# Mutating a nanobody against tRNA-specific adenosine deaminase

An isoleucine on a strand was the landmark of this site on the tRNA-specific adenosine deaminase of Alphaproteobacteria. It lay between a largely hydrophobic helical face and a charged pair, an aspartate and a lysine.

Target: MTIEHEIFMALALAEARAAAAQGNTPVGSVIVRDGAVIGIGRNRVNSQCDPTAHAEVDAIRDACRKAGVSDLAGAVCYTTMEPCPMCCWAIEAAGCAGLVMGARHGDFSGSGVRDYKNYSVEAMIASTGASYTVVTGVEHETCRRERQAWLDANK

Starting nanobody: QVQLQESGGGLVQPGGSLRLSCAASGFTDDRFFLSWVRQAPGEGREWVSSIFLRNGTTFYAKSVKGRFTIARDNVKNTLYLLMDSLKSDDTAVYYCAKAFFGTSSSDDSWGQGTQVTVSS

A model of the two together, with the target as the first chain:
């Protein structure tokens, strides 16, 4: 685990907190290429009334719109939360080279995080042939604890 | 073009406090870091603190954490370094930079520096 992963995950965590402040699920994401942040995103599902407005999709859209491109070759997606199946494929569709994530779906108690049973990012990559690499556990306890605290305080 | 100018350096006794300012202008984007970097006589540059402009996330070197605070005034476009509990080891020229954690690249911008001297 490199110090750069911790830096970029800290930025994603700040986006997660901002999502919560806006009435959304506290998930945040940043897109990084060549040591630079090229996209930033947060969950906007409630604030935009859009069930697809997840942090990872939001960050991919931000990166692509700013650069005027539809391909993020060489980029790494940082996210505070294991991507759902939609976001897992969105990362591949964007052409990202990697994913760095904090907490997993199974890390939480209560009913506020979906239990996908047989899904994980690794399982989806294996079954679909997606080519990006995965780094897990970056700032894991911070990512887990902050979302769990939000789940405990909200419905 | 990005322009950075430091001020607020001076002579201070150990245990004292000082606030450095950096007037910062010419930014067209906010997805980058502003950093404080210092250089003591005969030493290389040492990263001190950084802030990510878009969302205000801050970072500190272990040698200054708990004693220094980086802050930004968006209205005045000014970056601050609030230095408390100063030690003789903090004596250096302090630079404000558009740079990733004190690393150099062709896109970086640096101020001229301001001298901080902690005399005991």
């Amino acid at each position: 685990m490199t110090i750069e992963h911790e830096i970029f995950m800290a930025l994603a965590l700040a986006e997660a907190r901002a999502a919560a402040a806006q009435g959304n699920t506290p998930v945040g994401s940043v897109i990084v290429r060549d040591g630079a942040v090229i996209g930033i995103g947060r969950n906007r599902v409630n604030s935009q009334c859009d069930p697809t407005a997840h942090a990872e999709v939001d960050a991919i859209r931000d990166a692509c719109r700013k650069a005027g491109v539809s391909d993020l070759a060489g980029a790494v997606c940082y996210t505070t939360m294991e991507p759902c199946p939609m976001c897992c494929w969105a990362i591949e569709a964007a052409g990202c080279a990697g994913l760095v994530m904090g907490a997993r779906h199974g890390d939480f108690s209560g009913s506020g995080v979906r239990d996908y049973k047989n899904y994980s990012v690794e399982a989806m990559i294996a079954s679909t042939g997606a080519s990006y690499t995965v780094v897990t556990g970056v700032e894991h306890e911070t990512c887990r604890r902050e979302r769990q605290a939000w789940l405990d305080a909200n419905k | 073009q990005v322009q950075l100018q430091e001020s607020g350096g001076g002579l201070v006794q150990p245990g004292g406090s000082l606030r450095l300012s950096c007037a910062a202008s010419g930014f067209t984007d906010d997805r980058f870091f502003l950093s404080w970097v210092r250089q003591a006589p005969g030493e290389g540059r040492e990263w001190v603190s950084s802030i990510f402009l878009r969302n205000g996330t801050t970072f500190y070197a272990k040698s200054v954490k708990g004693r220094f605070t980086i802050a930004r005034d968006n209205v005045k476009n000014t970056l601050y370094l609030l230095m408390d509990s100063l030690k003789s080891d903090d004596t250096a020229v302090y630079y404000c930079a558009k740079a990733f954690f004190g690393t150099s690249s062709s896109d970086d911008s640096w101020g001229q520096g301001t001298q901080v001297t902690v005399s005991s």

All structures and outcomes here were computed from a model, so they are plausible but have not been measured. Numbering is sequential along each chain and follows no antibody scheme.

That isoleucine, target Ile40, initially met binder Arg31 in CDR1 and Phe52 and Arg54 in CDR2. Binder Phe33, Thr57, Phe59, Phe100 and Phe101 covered the helix around target Ile7 and Leu11. Each mutant was made from, and compared with, the best design so far, called the working design.

## Mutant 1

With p.Arg31Gly + p.Phe52Trp, computed binding went down sharply. Binder Arg31 had formed a salt bridge with target Asp62 and a hydrogen bond to the backbone of Ile38, while binder Phe52 had rested on target Leu11, Val37 and Ile40. The mutant could not be placed reliably, and neither mutation could be singled out.

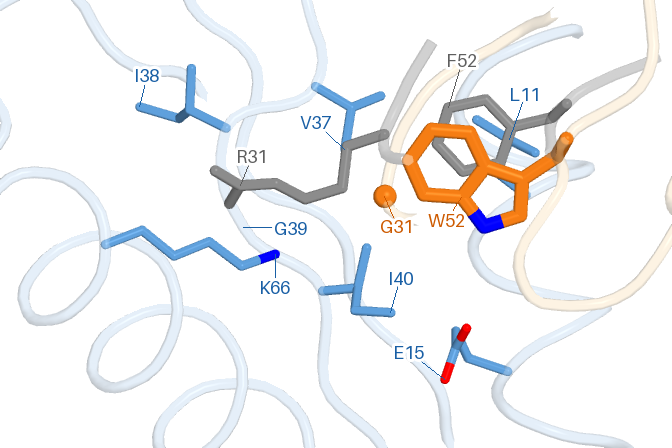
Binder p.Arg31Gly + p.Phe52Trp near target Leu11, Val37 and Ile40, with old side chains gray, new ones orange and target residues blue. Each close-up shows one of several predicted models, with close polar atoms joined by dashes; the text counts only contacts that most of the models share.

## Mutant 2

The pair p.Arg31Phe + p.Phe33Val came out far behind in the prediction. Besides replacing the arginine, it shrank a CDR1 side chain that had touched target Ile7. No dependable binding mode emerged to show which change mattered.

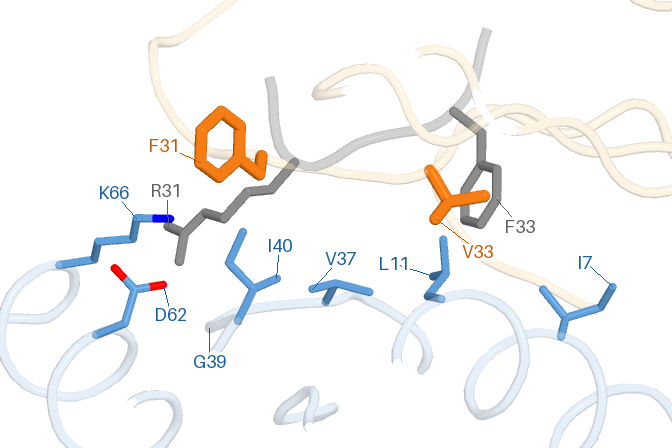
Binder p.Arg31Phe + p.Phe33Val with target Ile7, Ile40 and Asp62.

## Mutant 3

After p.Arg31Glu + p.Phe101Ile, the modelled interaction was about as strong as before, and the working design stayed. Binder Glu31 formed a salt bridge with target Lys66 but sat near Asp62, reversing arginine's attraction and repulsion in what may have been an even trade. Binder Ile101 still reached target Ile7. Elsewhere, binder Asn55 lost its hydrogen bonds, while Phe33 and Trp47 gained hydrophobic contacts.

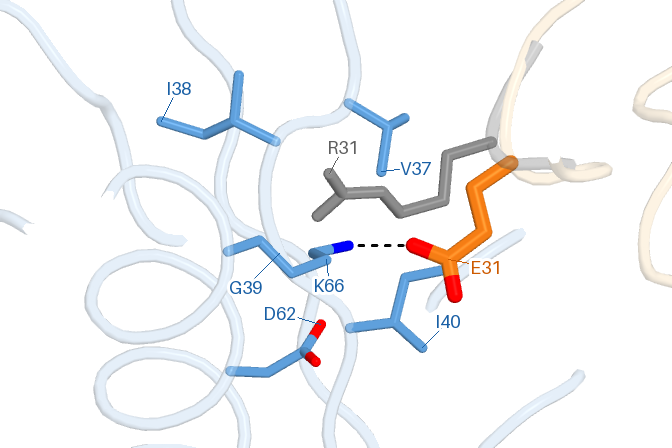
Binder p.Arg31Glu beside target Ile40, Asp62 and Lys66.

## Mutant 4

On its own, p.Asp29Thr was predicted to destabilize the complex. The CDR1 aspartate had only grazed target Lys66, and threonine made no lasting contact. Hydrogen bonds from binder Arg31 to target Ile38 and binder Asn55 to target Glu15 disappeared, so the aspartate may have helped position the nanobody.

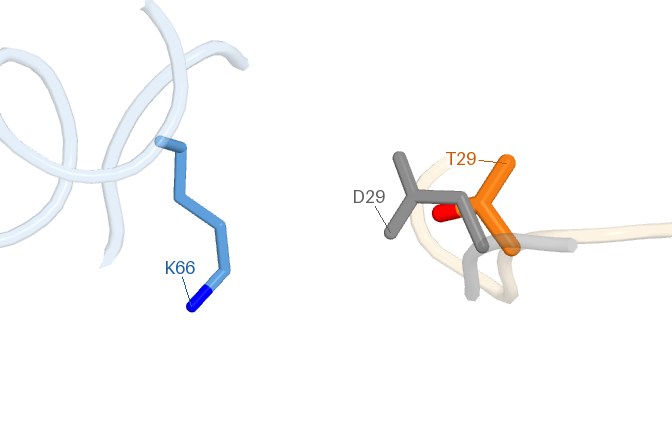
Binder p.Asp29Thr and target Lys66.

## Mutant 5

The combination p.Arg31Asn + p.Thr57Tyr was far inferior by the score. Asparagine lacked the charge that had engaged target Asp62, and tyrosine added bulk where the CDR2 threonine had met target Ala10 and Leu11. Either could have hurt, but the complex was too uncertain to interpret.

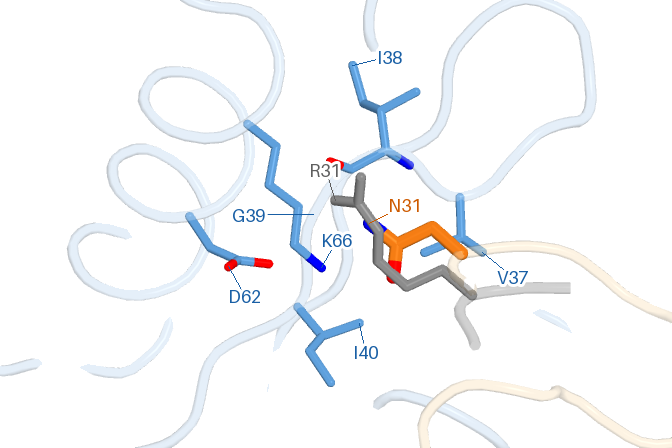
Binder p.Arg31Asn near target Ile38, Ile40 and Asp62.

## Mutant 6

With p.Ala99Ile, the modelled interaction got much weaker. This CDR3 alanine had made no persistent target contact, and the mutant had no trustworthy placement, so the contacts offered no explanation.

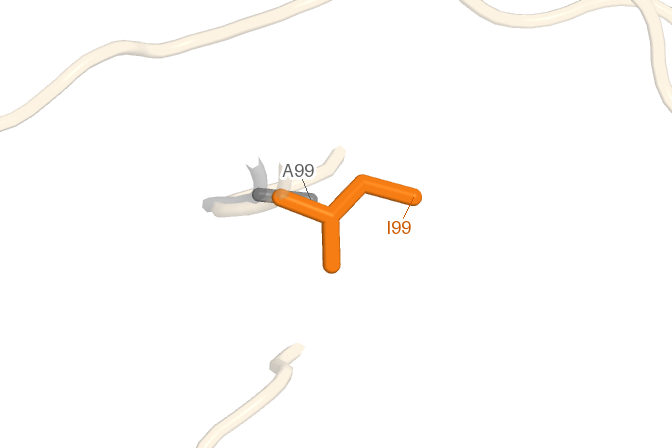
Binder p.Ala99Ile laid onto the earlier design's pose, with no target residue close enough to draw.

## Mutant 7

The single mutation p.Arg31Phe was superior by the score and entered the working design. The ring lay along target Val37, Ile38, Gly39 and Ile40 and against Lys66. Broader strand packing, without a positive charge beside that lysine, probably outweighed the lost salt bridge and hydrogen bond. In hindsight, this implicated p.Phe33Val in mutant 2.

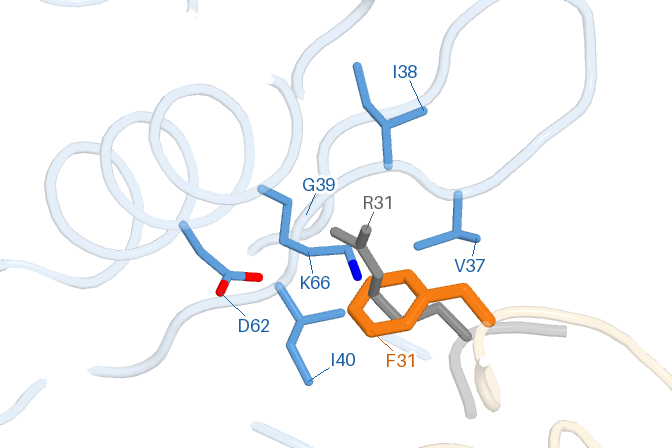
Binder p.Arg31Phe with target Val37 through Ile40 and Lys66.

## Mutant 8

Introducing p.Arg54Tyr sent computed binding down. Both side chains leaned on target Ile40. Binder Phe33 gained contact with target Phe8, but binder Asn55 lost its hydrogen bond to the backbone of target Leu11, a possible source of the cost.

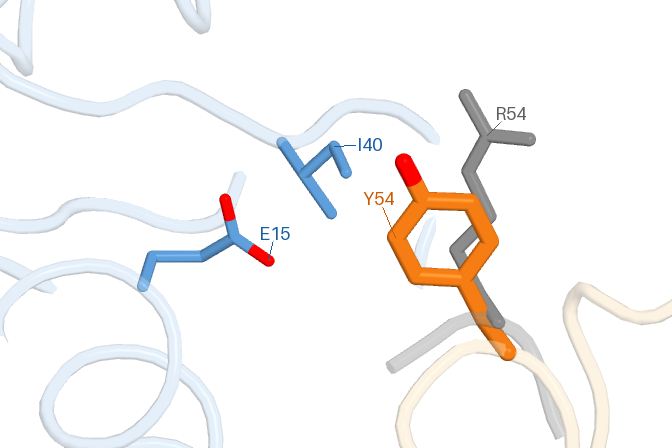
Binder p.Arg54Tyr near target Glu15 and Ile40.

## Mutant 9

Together, p.Asp29Ser + p.Arg54Tyr came out behind in the prediction. Neither residue at binder position 29 held on to the target, and Tyr54 again met target Ile40. Binder Phe52 also reached that isoleucine, but the bond from binder Asn55 to the target backbone was missing once more.

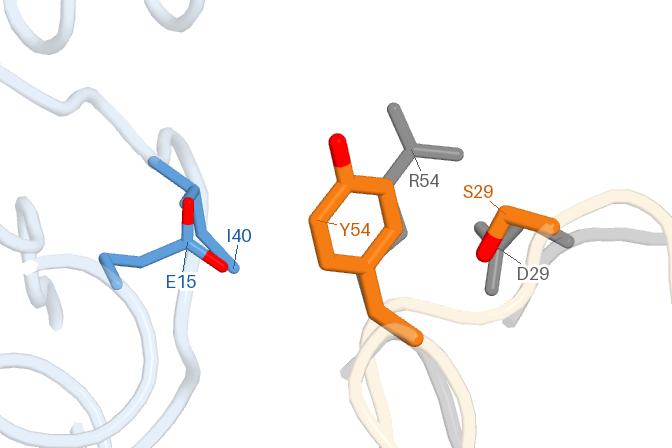
Binder p.Asp29Ser + p.Arg54Tyr with target Glu15 and Ile40.

## Mutant 10

The pair p.Phe31Tyr + p.Arg54Tyr was predicted to stabilize the complex, and both were carried forward. Binder Tyr31 preserved the ring's packing and added a hydrogen bond to target Asp62, while binder Asn55 kept its backbone bond. Only the Tyr31 hydroxyl distinguished this from mutant 8, so the gain plausibly came from giving the target carboxylate a neutral partner.

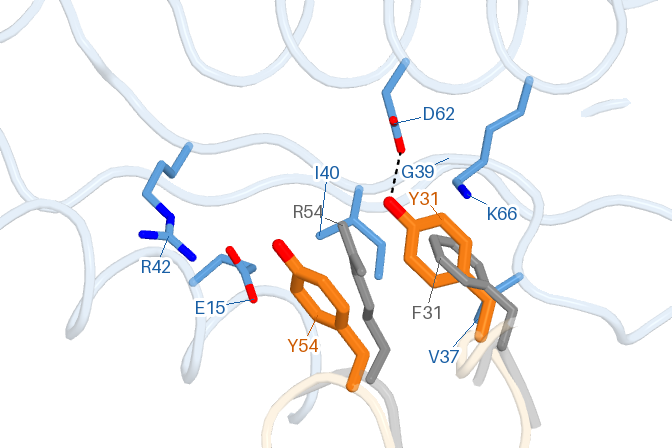
Binder p.Phe31Tyr + p.Arg54Tyr among target Ile40, Arg42, Asp62 and Lys66.

## Mutant 11

With p.Tyr31Trp, computed binding dropped steeply, and no convincing arrangement was found. Tryptophan lacked the hydroxyl that had bonded to target Asp62. Since phenylalanine had managed without it, the larger ring was probably also a poor fit.

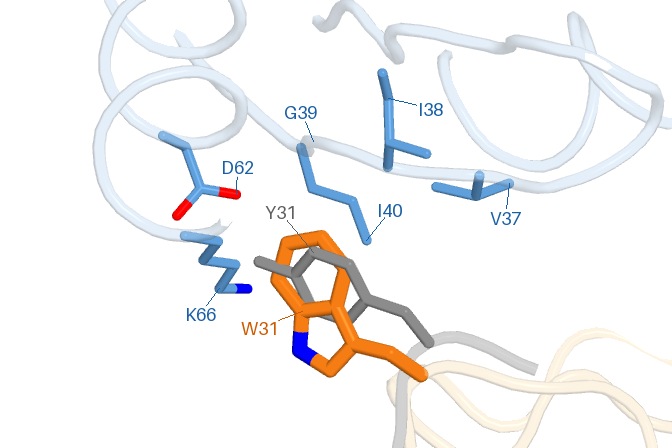
Binder p.Tyr31Trp beside target Ile40, Asp62 and Lys66.

## Mutant 12

The mutations p.Tyr31Lys + p.Phe100Gly left the design far behind in the prediction. Lysine replaced the ring beside target Lys66 with a like charge, and glycine removed the CDR3 ring covering target Glu4, Ile7 and Phe8. Both were plausible liabilities, though the mutant's position remained unresolved.

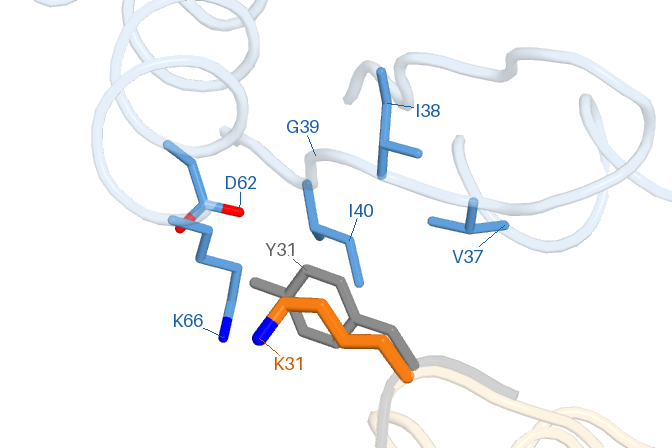
Binder p.Tyr31Lys laid onto the earlier design's pose, near target Ile40, Asp62 and Lys66.

## Mutant 13

For p.Tyr31Leu + p.Asn55Trp, the modelled interaction became much weaker. Binder Leu31 retained only target Ile40 and Lys66, giving up Asp62 and the rest of the strand. Binder Trp55 spread over target Ala14, Glu15 and Ala18, still bonding to Glu15 but no longer to the Leu11 backbone. Binder Phe52 also slipped off target Ile40. Either mutation could have driven the decline.

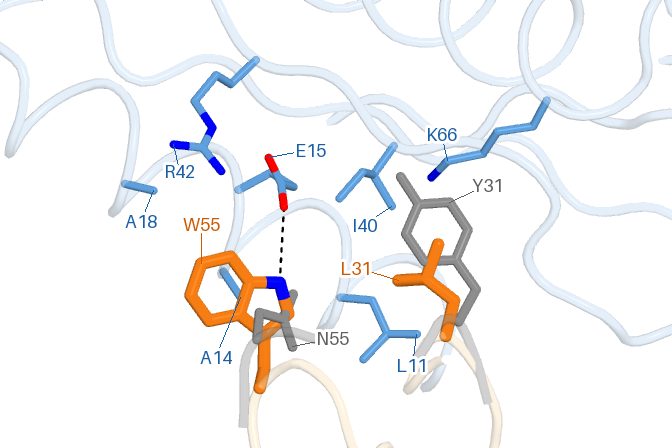
Binder p.Tyr31Leu + p.Asn55Trp with target Ala14, Glu15, Ala18, Ile40 and Lys66.

## Mutant 14

Combining p.Ala99Ile + p.Ser104Gly left computed binding essentially unchanged, and the pair was not adopted. Neither CDR3 position engaged the target steadily, before or after. Binder Ile99 was tolerated here, unlike in mutant 6, perhaps because of the glycine or the mutations adopted in between.

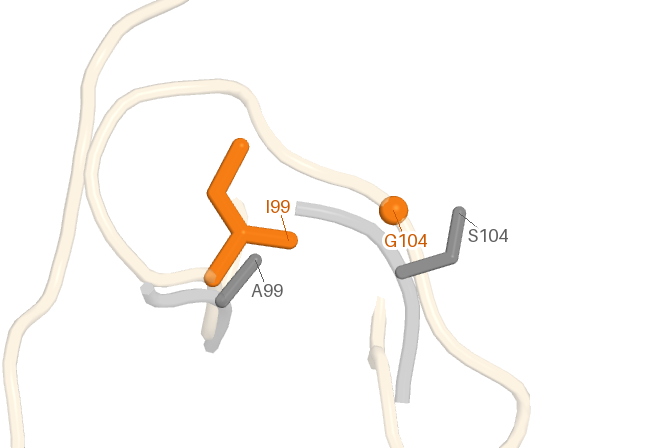
Binder p.Ala99Ile + p.Ser104Gly, with no target residue near enough to draw.

## Mutant 15

The pair p.Thr57Glu + p.Asp107Ala finished about level by the score and was set aside. Binder Glu57 kept target Leu11 and added Ala14, while binder position 107 stayed off the interface. Binder Phe101 picked up target Glu4, but binder Asn55 lost its bond to target Glu15, so the changes may have cancelled.

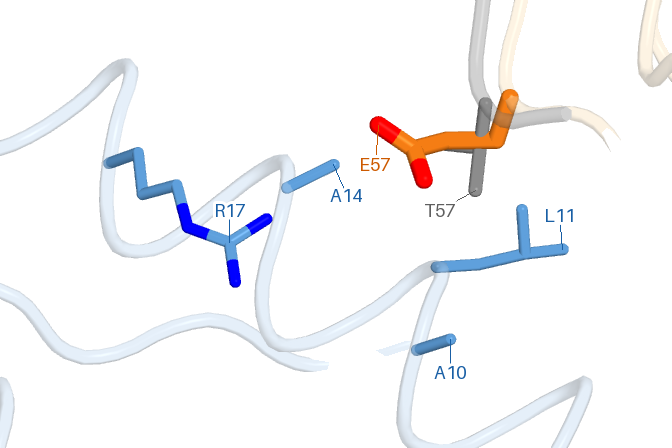
Binder p.Thr57Glu near target Ala10, Leu11, Ala14 and Arg17.

## Mutant 16

With p.Thr57Leu + p.Ser104Gly, the modelled interaction got stronger, and both joined the working design. Binder Leu57 covered target Ala10 as well as Leu11, and binder Phe101 gained target Ile3 and Glu4, although the bond from binder Asn55 to target Glu15 was lost. Leucine suited this nonpolar patch and binder Gly104 made no steady contact, but neither mutation was tested alone.

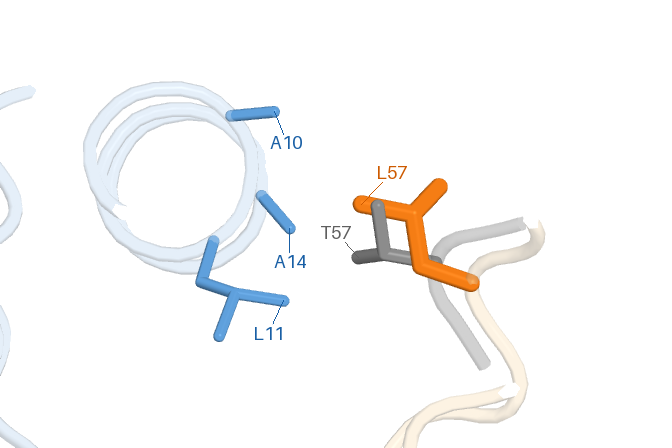
Binder p.Thr57Leu with target Ala10, Leu11 and Ala14.

## Mutant 17

The combination p.Phe52Trp + p.Phe101Ser was inferior by the score. Binder Trp52 held target Leu11 and Val37 but lost Ile40, and binder Ser101 abandoned target Ile3, Glu4 and Ile7. Binder Phe100 also parted from target Phe8. Reduced hydrophobic coverage was the likely cost, though each mutation's share was unknown.

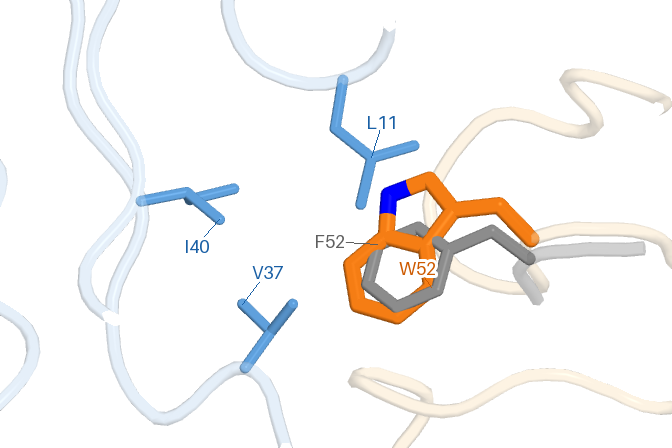
Binder p.Phe52Trp beside target Leu11, Val37 and Ile40.

## What this target wants from a binder

The best design was mutant 16, which carried p.Arg31Tyr + p.Arg54Tyr + p.Thr57Leu + p.Ser104Gly. It came out far ahead of the start in the prediction, with a confidently modelled interface.

Final nanobody: QVQLQESGGGLVQPGGSLRLSCAASGFTDDYFFLSWVRQAPGEGREWVSSIFLYNGLTFYAKSVKGRFTIARDNVKNTLYLLMDSLKSDDTAVYYCAKAFFGTGSSDDSWGQGTQVTVSS

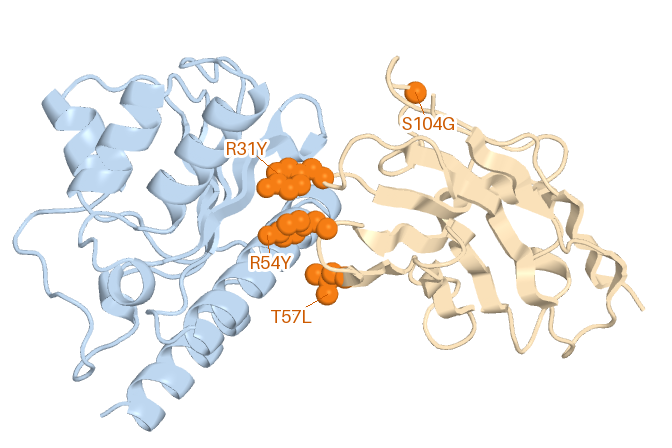
The final complex, with the target pale blue, the binder pale orange and side chains that differ from the start as orange spheres.

The predictions favored tyrosine at binder position 31, with its ring along target Val37 to Ile40 and its hydroxyl bonded to Asp62. Binder Phe52 bridged that strand and target Leu11, and binder Asp29 ended up in a salt bridge with target Lys66. Binder Tyr54 touched target Ile40 but was unfavorable when introduced alone.

Along the target helix from Ile3 to Leu11, the predictions favored hydrophobic cover from binder Phe33, Trp47, Phe59, Phe100 and Phe101, plus Leu57, which arrived together with Gly104.

They argued against tryptophan at binder position 31, valine at 33 and threonine at 29. Shrinking binder Phe100 or Phe101, or placing bulkier aromatics at 52, 55 or 57, also looked unfavorable, although those changes were seen only in double mutants.